# A nanobody on a Pelotomaculum endopeptidase

The surface this nanobody covers is a patch of helices, strands and loops on gamma-D-glutamyl-L-diamino acid endopeptidase 1 from Pelotomaculum. All structures and binding effects here come from computation, not measurement.

Target, possibly one domain of the enzyme: MLQTNPCPPGSSTYTVMAGDSLYLISEKLNVPFTLLYAANRGVDPSNLQIGQVLCIPPNPCTGNTYPLVIEEGFTLSQIGIWYGLTVEEIIAANPGVDPDNLQVGQILCLPVKKR

Starting binder: DVQLVESGGGLVQPGGSLRLSCAASGRDLSNGIVGWFRQAPGKEREFVVAIFGSMIMNDAVSLEGRFTISRDNAKNTVYLQINSLRPEDTAVYYCASRLRYGDEEYLREDDYDYWGQGTLVTVSS

Predicted structure:
């Protein structure tokens, strides 16, 4: 079996241009910032280099949801505070999620709430 | 009852540095997005940089690497370090706070619930 590619399957690539930021790239390419940020670990977002190649991951979330990539130490309770959701709402939006066993790299699709 | 108070502004020479502080009461700043905006004389308020959890969200103003955001959760305070100051950085700098609702909900003034009164940075020409 061949060595793994640093980009997830289904990703495209983007070469950083002058004046780019991760935010501008996410907007230009219509890729949620959290997915772009997580797919490009080790990139310094305040100091992108011209010619640097970024992974542009696919978005598995649909409708009025926003993807969040689980990192070490995340809990549903803290995510609820960040997004203004109850733990119950998060679970309802992600059938089969185990609230006691979130995995690093797991993607949750979170309902977008209006203010 | 949430209050945000900016401090650290002042008159500086070009090439100098300032660290702005945003201290909060009534809300734990780690529980949402904290952003910095600025408004130059005669201009609209513009986004500078924001922090959410471990993510730093930059845009055109912060792209040059002259602006560094950080947070001290023990003091419930967010900082903006501005280096290599230029006359065009002259502005009132505001911090703002909100719960996160989506990835585009941090760039616009209307996306933030609470605002400080601002701190003036003047860079002599």
């Amino acid at each position: 079996m061949l060595q793994t590619n640093p980009c997830p399957p289904g990703s495209s690539t983007y070469t950083v241009m002058a004046g780019d930021s991760l935010y501008l790239i996410s907007e230009k390419l219509n890729v949620p910032f959290t997915l772009l940020y997580a797919a490009n670990r080790g990139v310094d977002p305040s100091n992108l280099q011209i010619g640097q190649v970024l992974c542009i991951p696919p978005n598995p979330c649909t409708g009025n949801t926003y993807p969040l990539v689980i990192e070490e130490g995340f809990t549903l309770s803290q995510i609820g505070i960040w997004y203004g959701l109850t733990v119950e709402e998060i679970i309802a939006a992600n059938p089969g999620v185990d609230p006691d066993n979130l995995q690093v790299g797991q993607i949750l699709c979170l309902p977008v709430k209006k203010r | 009852d949430v209050q945000l108070v900016e401090s650290g502004g002042g008159l500086v020479q070009p090439g100098g540095s300032l660290r702005l502080s945003c201290a909060a009461s009534g809300r734990d700043l780690s529980n949402g997005i904290v952003g910095w905006f600025r408004q130059a004389p005669g201009k609209e308020r513009e986004f500078v940089v924001a922090i959410f959890g471990s993510m730093i969200m930059n845009d055109a103003v912060s792209l040059e690497g002259r602006f560094t955001i950080s947070r001290d959760n023990a003091k419930n305070t967010v900082y903006l370090q501005i280096n290599s100051l230029r006359p065009e950085d002259t502005a009132v700098y505001y911090c703002a706070s909100r719960l996160r609702y989506g990835d585009e909900e941090y760039l616009r003034e209307d996306d933030y619930d609470y605002w400080g009164q601002g701190t003036l940075v003047t860079v002599s020409s």

Numbering is sequential along each chain, not by an antibody scheme. Each mutant is made from, and compared with, the current lead, initially the starting binder.

## The CDR3 loop

Problem: Binder Arg100 lies against target Tyr83 and forms a backbone-to-backbone hydrogen bond with Trp82, while binder Tyr101 grazes Tyr83. Would mutating arginine 100 to leucine and tyrosine 101 to arginine likely compromise the hold on the target?

Solution: Yes, likely compromising it. No reliable pose emerges. Moving the positive charge and losing a ring may both matter, but their effects cannot be separated.

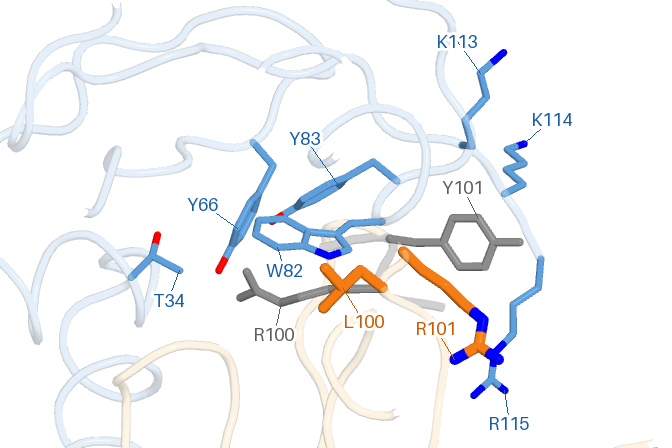
Arginine 100 to leucine and tyrosine 101 to arginine near target Trp82 and Tyr83, with old side chains gray, new ones orange and target residues blue. These views use one predicted model apiece and draw its polar contacts as dashes; the text goes by what most predictions agree on, which may be fewer bonds.

Problem: Binder Leu107 rests on target Tyr23. Could leucine 107 to glutamine weaken the predicted interaction?

Solution: Yes, it likely weakens it. The mutant cannot be placed with confidence, perhaps because a polar amide covers the ring less well than a hydrocarbon.

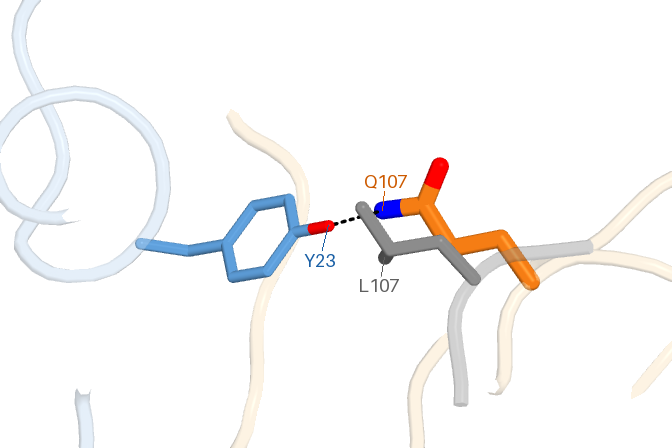
Leucine 107 to glutamine beside target Tyr23.

Problem: Binder Tyr101 only brushes target Tyr83. Is predicted binding tighter or looser after tyrosine 101 to phenylalanine?

Solution: Tighter, in the model, and this mutant becomes the current lead. Phe101 packs against Tyr83, and binder Asp111 gains a salt bridge to target Arg115. Without its hydroxyl, the ring probably settles more easily into nonpolar surroundings.

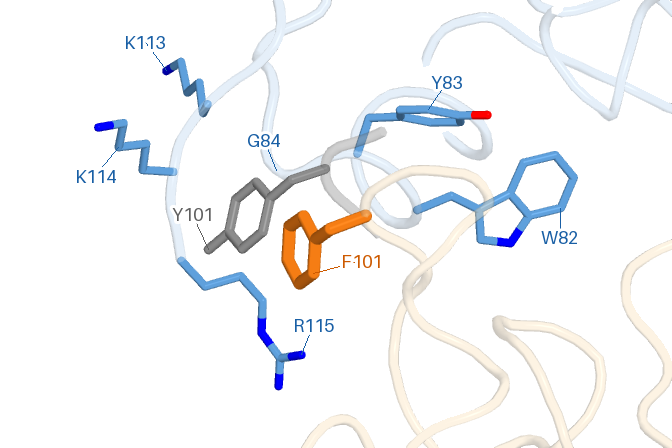
Tyrosine 101 to phenylalanine near target Trp82, Tyr83 and Arg115.

Problem: Binder Asp103 sits against target Tyr66. If you don't mind my asking, does aspartate 103 to tryptophan reduce the modelled hold?

Solution: Yes, the predicted hold is reduced, with no dependable pose. The bulky indole may not fit where a small acid does.

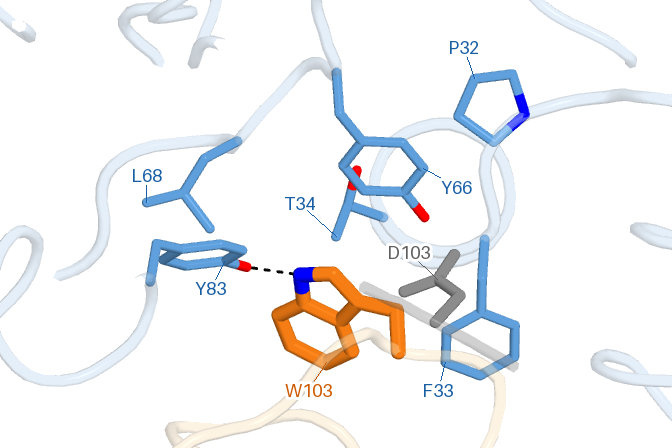
Aspartate 103 to tryptophan near target Phe33, Tyr66 and Leu68.

## CDR2 and the polar contacts

Problem: Binder Asn58 lies on target Pro45 and Ser46 and hydrogen-bonds to the Ser46 backbone. Does asparagine 58 to lysine impair computed binding?

Solution: Yes, predicted binding is badly impaired, and the pose becomes uncertain. A long, flexible, charged chain may sit poorly against this target loop.

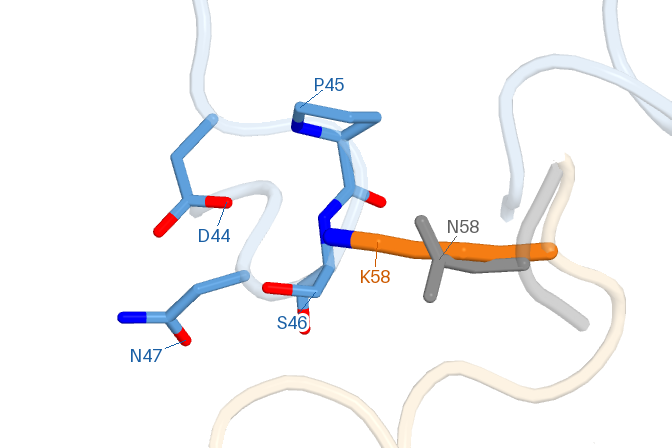
Asparagine 58 to lysine by target Pro45 and Ser46, with the mutant laid onto the earlier pose.

Problem: Next to binder Asn58 and its contacts with target Pro45 and Ser46, binder Asp59 hydrogen-bonds to target Ser21. Would asparagine 58 to serine with aspartate 59 to tyrosine likely compromise the hold?

Solution: Yes, probably severely. No trustworthy pose is found. Serine may cover too little of the loop, or tyrosine may disrupt the bond to Ser21; the pair cannot tell us which.

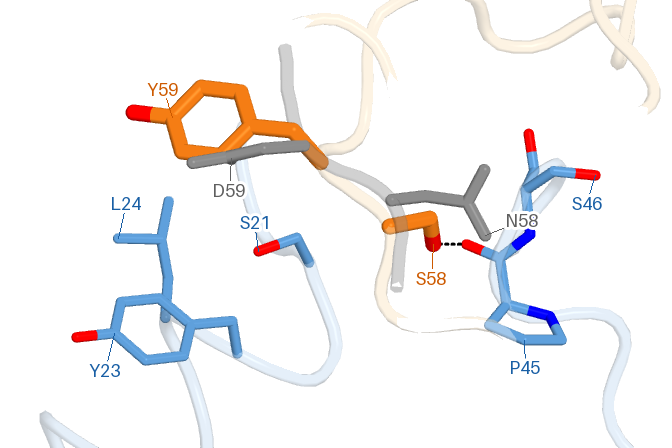
Asparagine 58 to serine and aspartate 59 to tyrosine near target Ser21, Pro45 and Ser46.

Problem: In CDR1, binder Asn31 hydrogen-bonds to target Gln78. Could asparagine 31 to aspartate weaken the predicted interaction?

Solution: Unlikely; it should stay similar, so the lead is unchanged. Asp31 keeps that bond and touches target Ile81, while binder Ser30 gains a backbone hydrogen bond to target Trp82. The similarly shaped acid seems to do the amide's job.

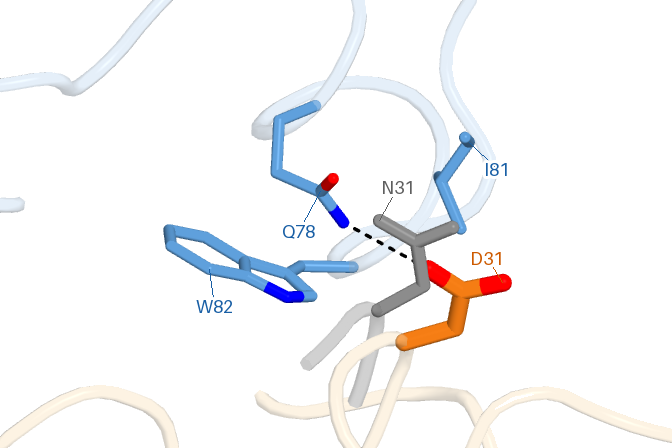
Asparagine 31 to aspartate beside target Gln78, Ile81 and Trp82.

Problem: In CDR3, binder Glu105 hardly reaches target Arg115. Is predicted binding tighter or looser after glutamate 105 to glutamine?

Solution: Neither, really, in the model, and the mutation is not kept. Gln105 has no lasting target contact, though binder Leu63 now meets target Asp20. So marginal a charge pairing probably contributes little.

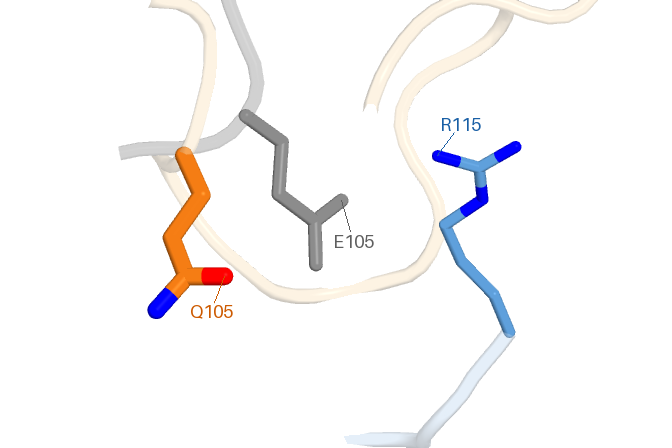
Glutamate 105 to glutamine near target Arg115.

Problem: Binder Ile56 has a backbone hydrogen bond to target Tyr37, and binder Asn58 packs and hydrogen-bonds at the target's Pro45–Ser46 loop. May I ask whether isoleucine 56 to valine with asparagine 58 to tyrosine reduces the modelled hold?

Solution: No, the predicted hold is about the same, and the lead stands. Val56 skims target Phe33, Tyr37 and Pro45, while Tyr58 covers Pro45 and Ser46 without the hydrogen bond. Binder Glu104 gains a backbone hydrogen bond to target Tyr23. Gains may offset losses, and bulk alone seems not to explain the lysine result at 58.

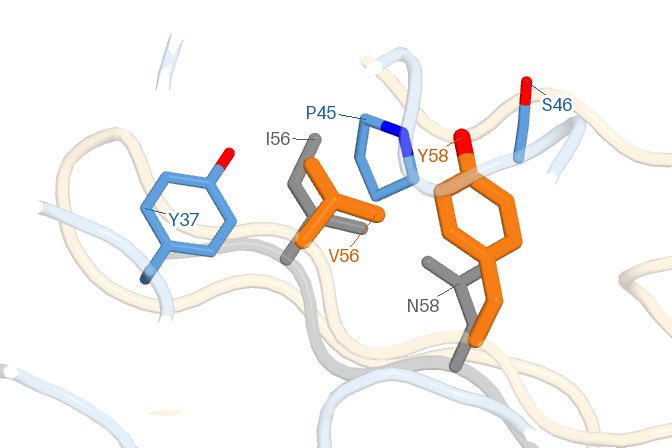
Isoleucine 56 to valine and asparagine 58 to tyrosine near target Tyr37, Pro45 and Ser46.

## Around the target's aromatic residues

Problem: Binder Asn31 still hydrogen-bonds to target Gln78. Does asparagine 31 to histidine impair computed binding?

Solution: No, it is predicted to improve binding, and His31 joins the lead. The pose shifts, with His31 lying against target Phe74 and Trp82 and making a backbone hydrogen bond to Tyr83. Binder Phe52 trades target Trp82 for Thr34, and binder Ser54 loses its bond to target Glu71. The imidazole plausibly suits this aromatic patch better than a small amide or acid.

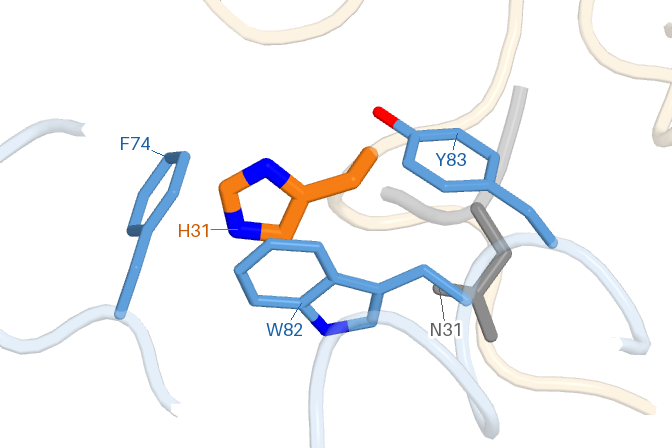
Asparagine 31 to histidine by target Phe74, Trp82 and Tyr83, with the old binder laid onto the new pose.

Problem: Binder Leu107 leans on target Tyr23. Would leucine 107 to proline likely compromise the hold?

Solution: Unlikely; the hold would probably tighten, and Pro107 is carried forward. It stays on Tyr23 as the pose shifts. Binder Phe52 moves onto target Leu68 and Trp82, and binder His31 loses its bond to target Tyr83. Proline often stacks well on aromatic rings and may also stiffen the loop.

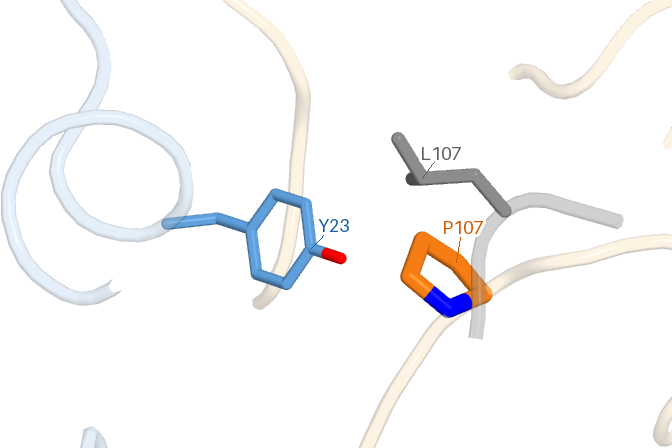
Leucine 107 to proline at target Tyr23, with the old binder laid onto the new pose.

Problem: Binder Gly53 makes only glancing contact with target Glu71 and Phe74. Could glycine 53 to valine weaken the predicted interaction?

Solution: Unlikely; it should stay similar, and the lead is retained. Val53 packs against both residues and the pose shifts. Binder His31 regains target Tyr83 but leaves Phe74, and binder Phe52 swaps target Leu68 and Trp82 for Thr34. These exchanges apparently cancel.

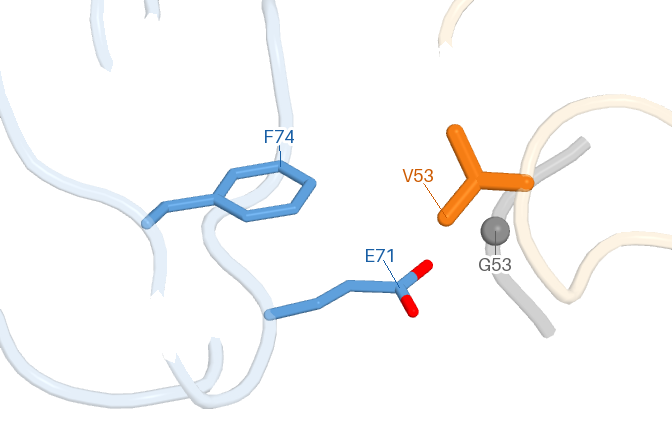
Glycine 53 to valine beside target Glu71 and Phe74.

Problem: Binder Gly53 grazes target Glu71 and Phe74, while binder Asp103 rests on target Tyr66 with a backbone hydrogen bond. Is predicted binding tighter or looser after glycine 53 to valine with aspartate 103 to glutamate?

Solution: Tighter, by prediction, and both mutations enter the lead. Val53 and the shifted pose show the same contact changes as with valine alone, which points to Glu103 for the gain, at least alongside Val53. Yet Glu103 stays on Tyr66 without the hydrogen bond and approaches the like charge of target Glu27, so its contacts do not explain the benefit.

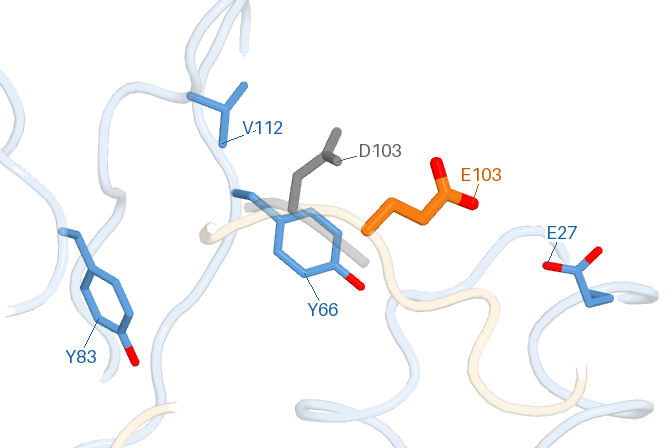
Aspartate 103 to glutamate near target Glu27 and Tyr66.

## Where CDR3 and CDR1 meet the target

Problem: Binder Gly102 lightly touches target Tyr66 and Val112. If I may ask, does glycine 102 to aspartate reduce the modelled hold?

Solution: Yes, the predicted hold is greatly reduced. Asp102 finds no stable contact, and in the shifted pose binder His31 gives up its packing on target Trp82 and Tyr83 for backbone hydrogen bonds to Gln78 and Trp82. The loop may need glycine's small size or backbone freedom.

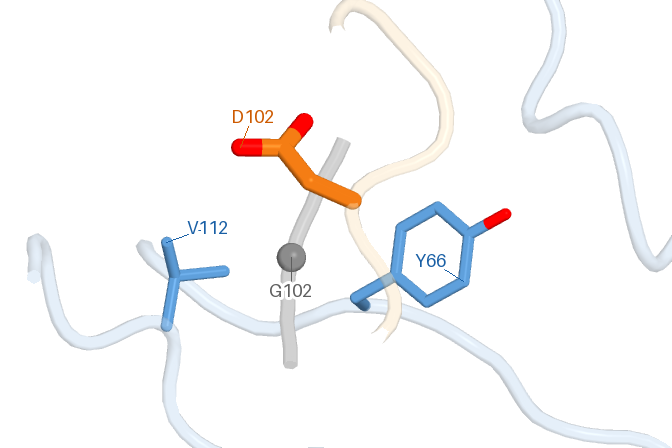
Glycine 102 to aspartate near target Tyr66 and Val112.

Problem: Binder His31 nestles against target Trp82 and Tyr83, with a backbone hydrogen bond to the latter. Does histidine 31 to asparagine impair computed binding?

Solution: Yes, predicted binding is impaired. The pose shifts, Asn31 returns to target Gln78 and Ile81, and binder Val53 loses target Glu71. The reversal supports the idea that a ring helps at 31.

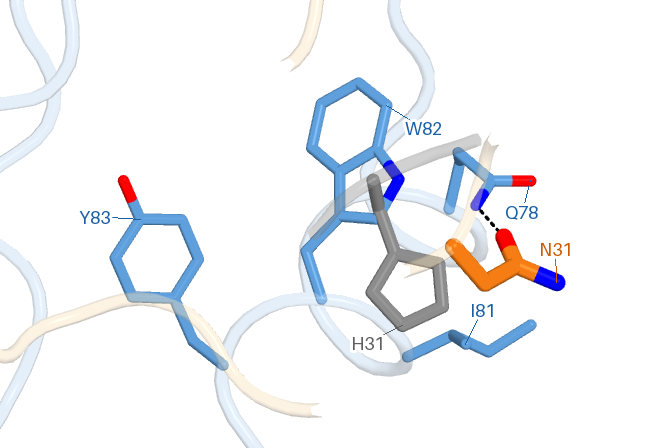
Histidine 31 to asparagine near target Gln78, Ile81, Trp82 and Tyr83.

Problem: Binder Pro107 sits on target Tyr23. Would proline 107 to glutamine likely compromise the hold?

Solution: Yes, likely by a wide margin. Gln107 still touches Tyr23, but binder Met55, Phe101 and Tyr106 lose target Val69, Val112 and Phe33, respectively. With glutamine trailing both leucine and proline, the position seems to need nonpolar character, and proline may also brace neighbouring contacts.

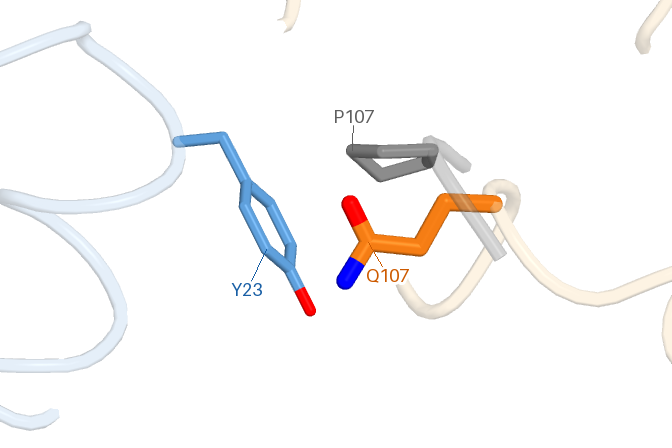
Proline 107 to glutamine beside target Tyr23.

Problem: Binder Gly102 just reaches target Tyr66 and Val112. Could glycine 102 to tyrosine weaken the predicted interaction?

Solution: Yes, it likely weakens it sharply. Tyr102 lies against target Arg115, but the pose shifts and binder His31 again loses its packing on target Trp82 and Tyr83. An acid and an aromatic cause similar disruption, suggesting little tolerance for a side chain here.

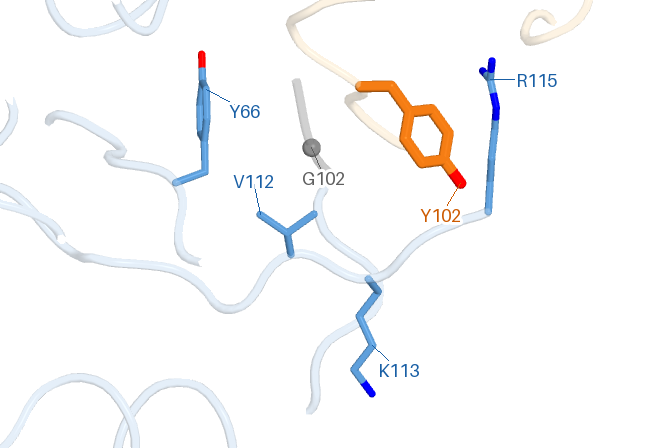
Glycine 102 to tyrosine near target Tyr66, Val112 and Arg115.

## The whole interface

The best design carries His31, Val53, Phe101, Glu103 and Pro107. It has a confidently modelled interface and is predicted to bind far better than the starting binder.

Final binder: DVQLVESGGGLVQPGGSLRLSCAASGRDLSHGIVGWFRQAPGKEREFVVAIFVSMIMNDAVSLEGRFTISRDNAKNTVYLQINSLRPEDTAVYYCASRLRFGEEEYPREDDYDYWGQGTLVTVSS

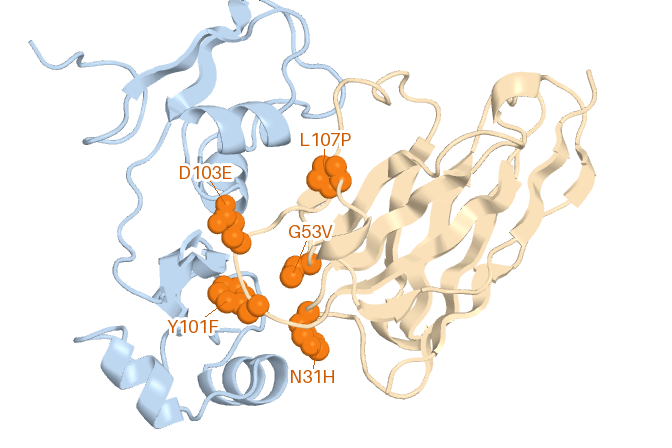
The final complex, with the target pale blue, the binder pale orange and side chains that differ from the start as orange spheres.

The predictions favor rings against this target's aromatic surface: histidine at binder position 31 on target Trp82 and Tyr83, proline at 107 on Tyr23, and phenylalanine at 101 among Tyr66, Leu68, Tyr83, Leu110 and Val112. They also favor glycine at 102, and glutamate at 103 against target Tyr66 when paired with valine at 53. In CDR2, binder Phe52, Met55 and Met57 provide nonpolar cover over target Phe33, Thr34, Tyr37 and Val69, though none is tested by mutation. Position 58 suits asparagine, or tyrosine alongside Val56.

The predictions argue against glutamine at 107, tryptophan at 103, lysine at 58, and aspartate or tyrosine at 102, as well as the pairs Leu100 with Arg101 and Ser58 with Tyr59. They favor a new contact only when it does not cost too much packing elsewhere.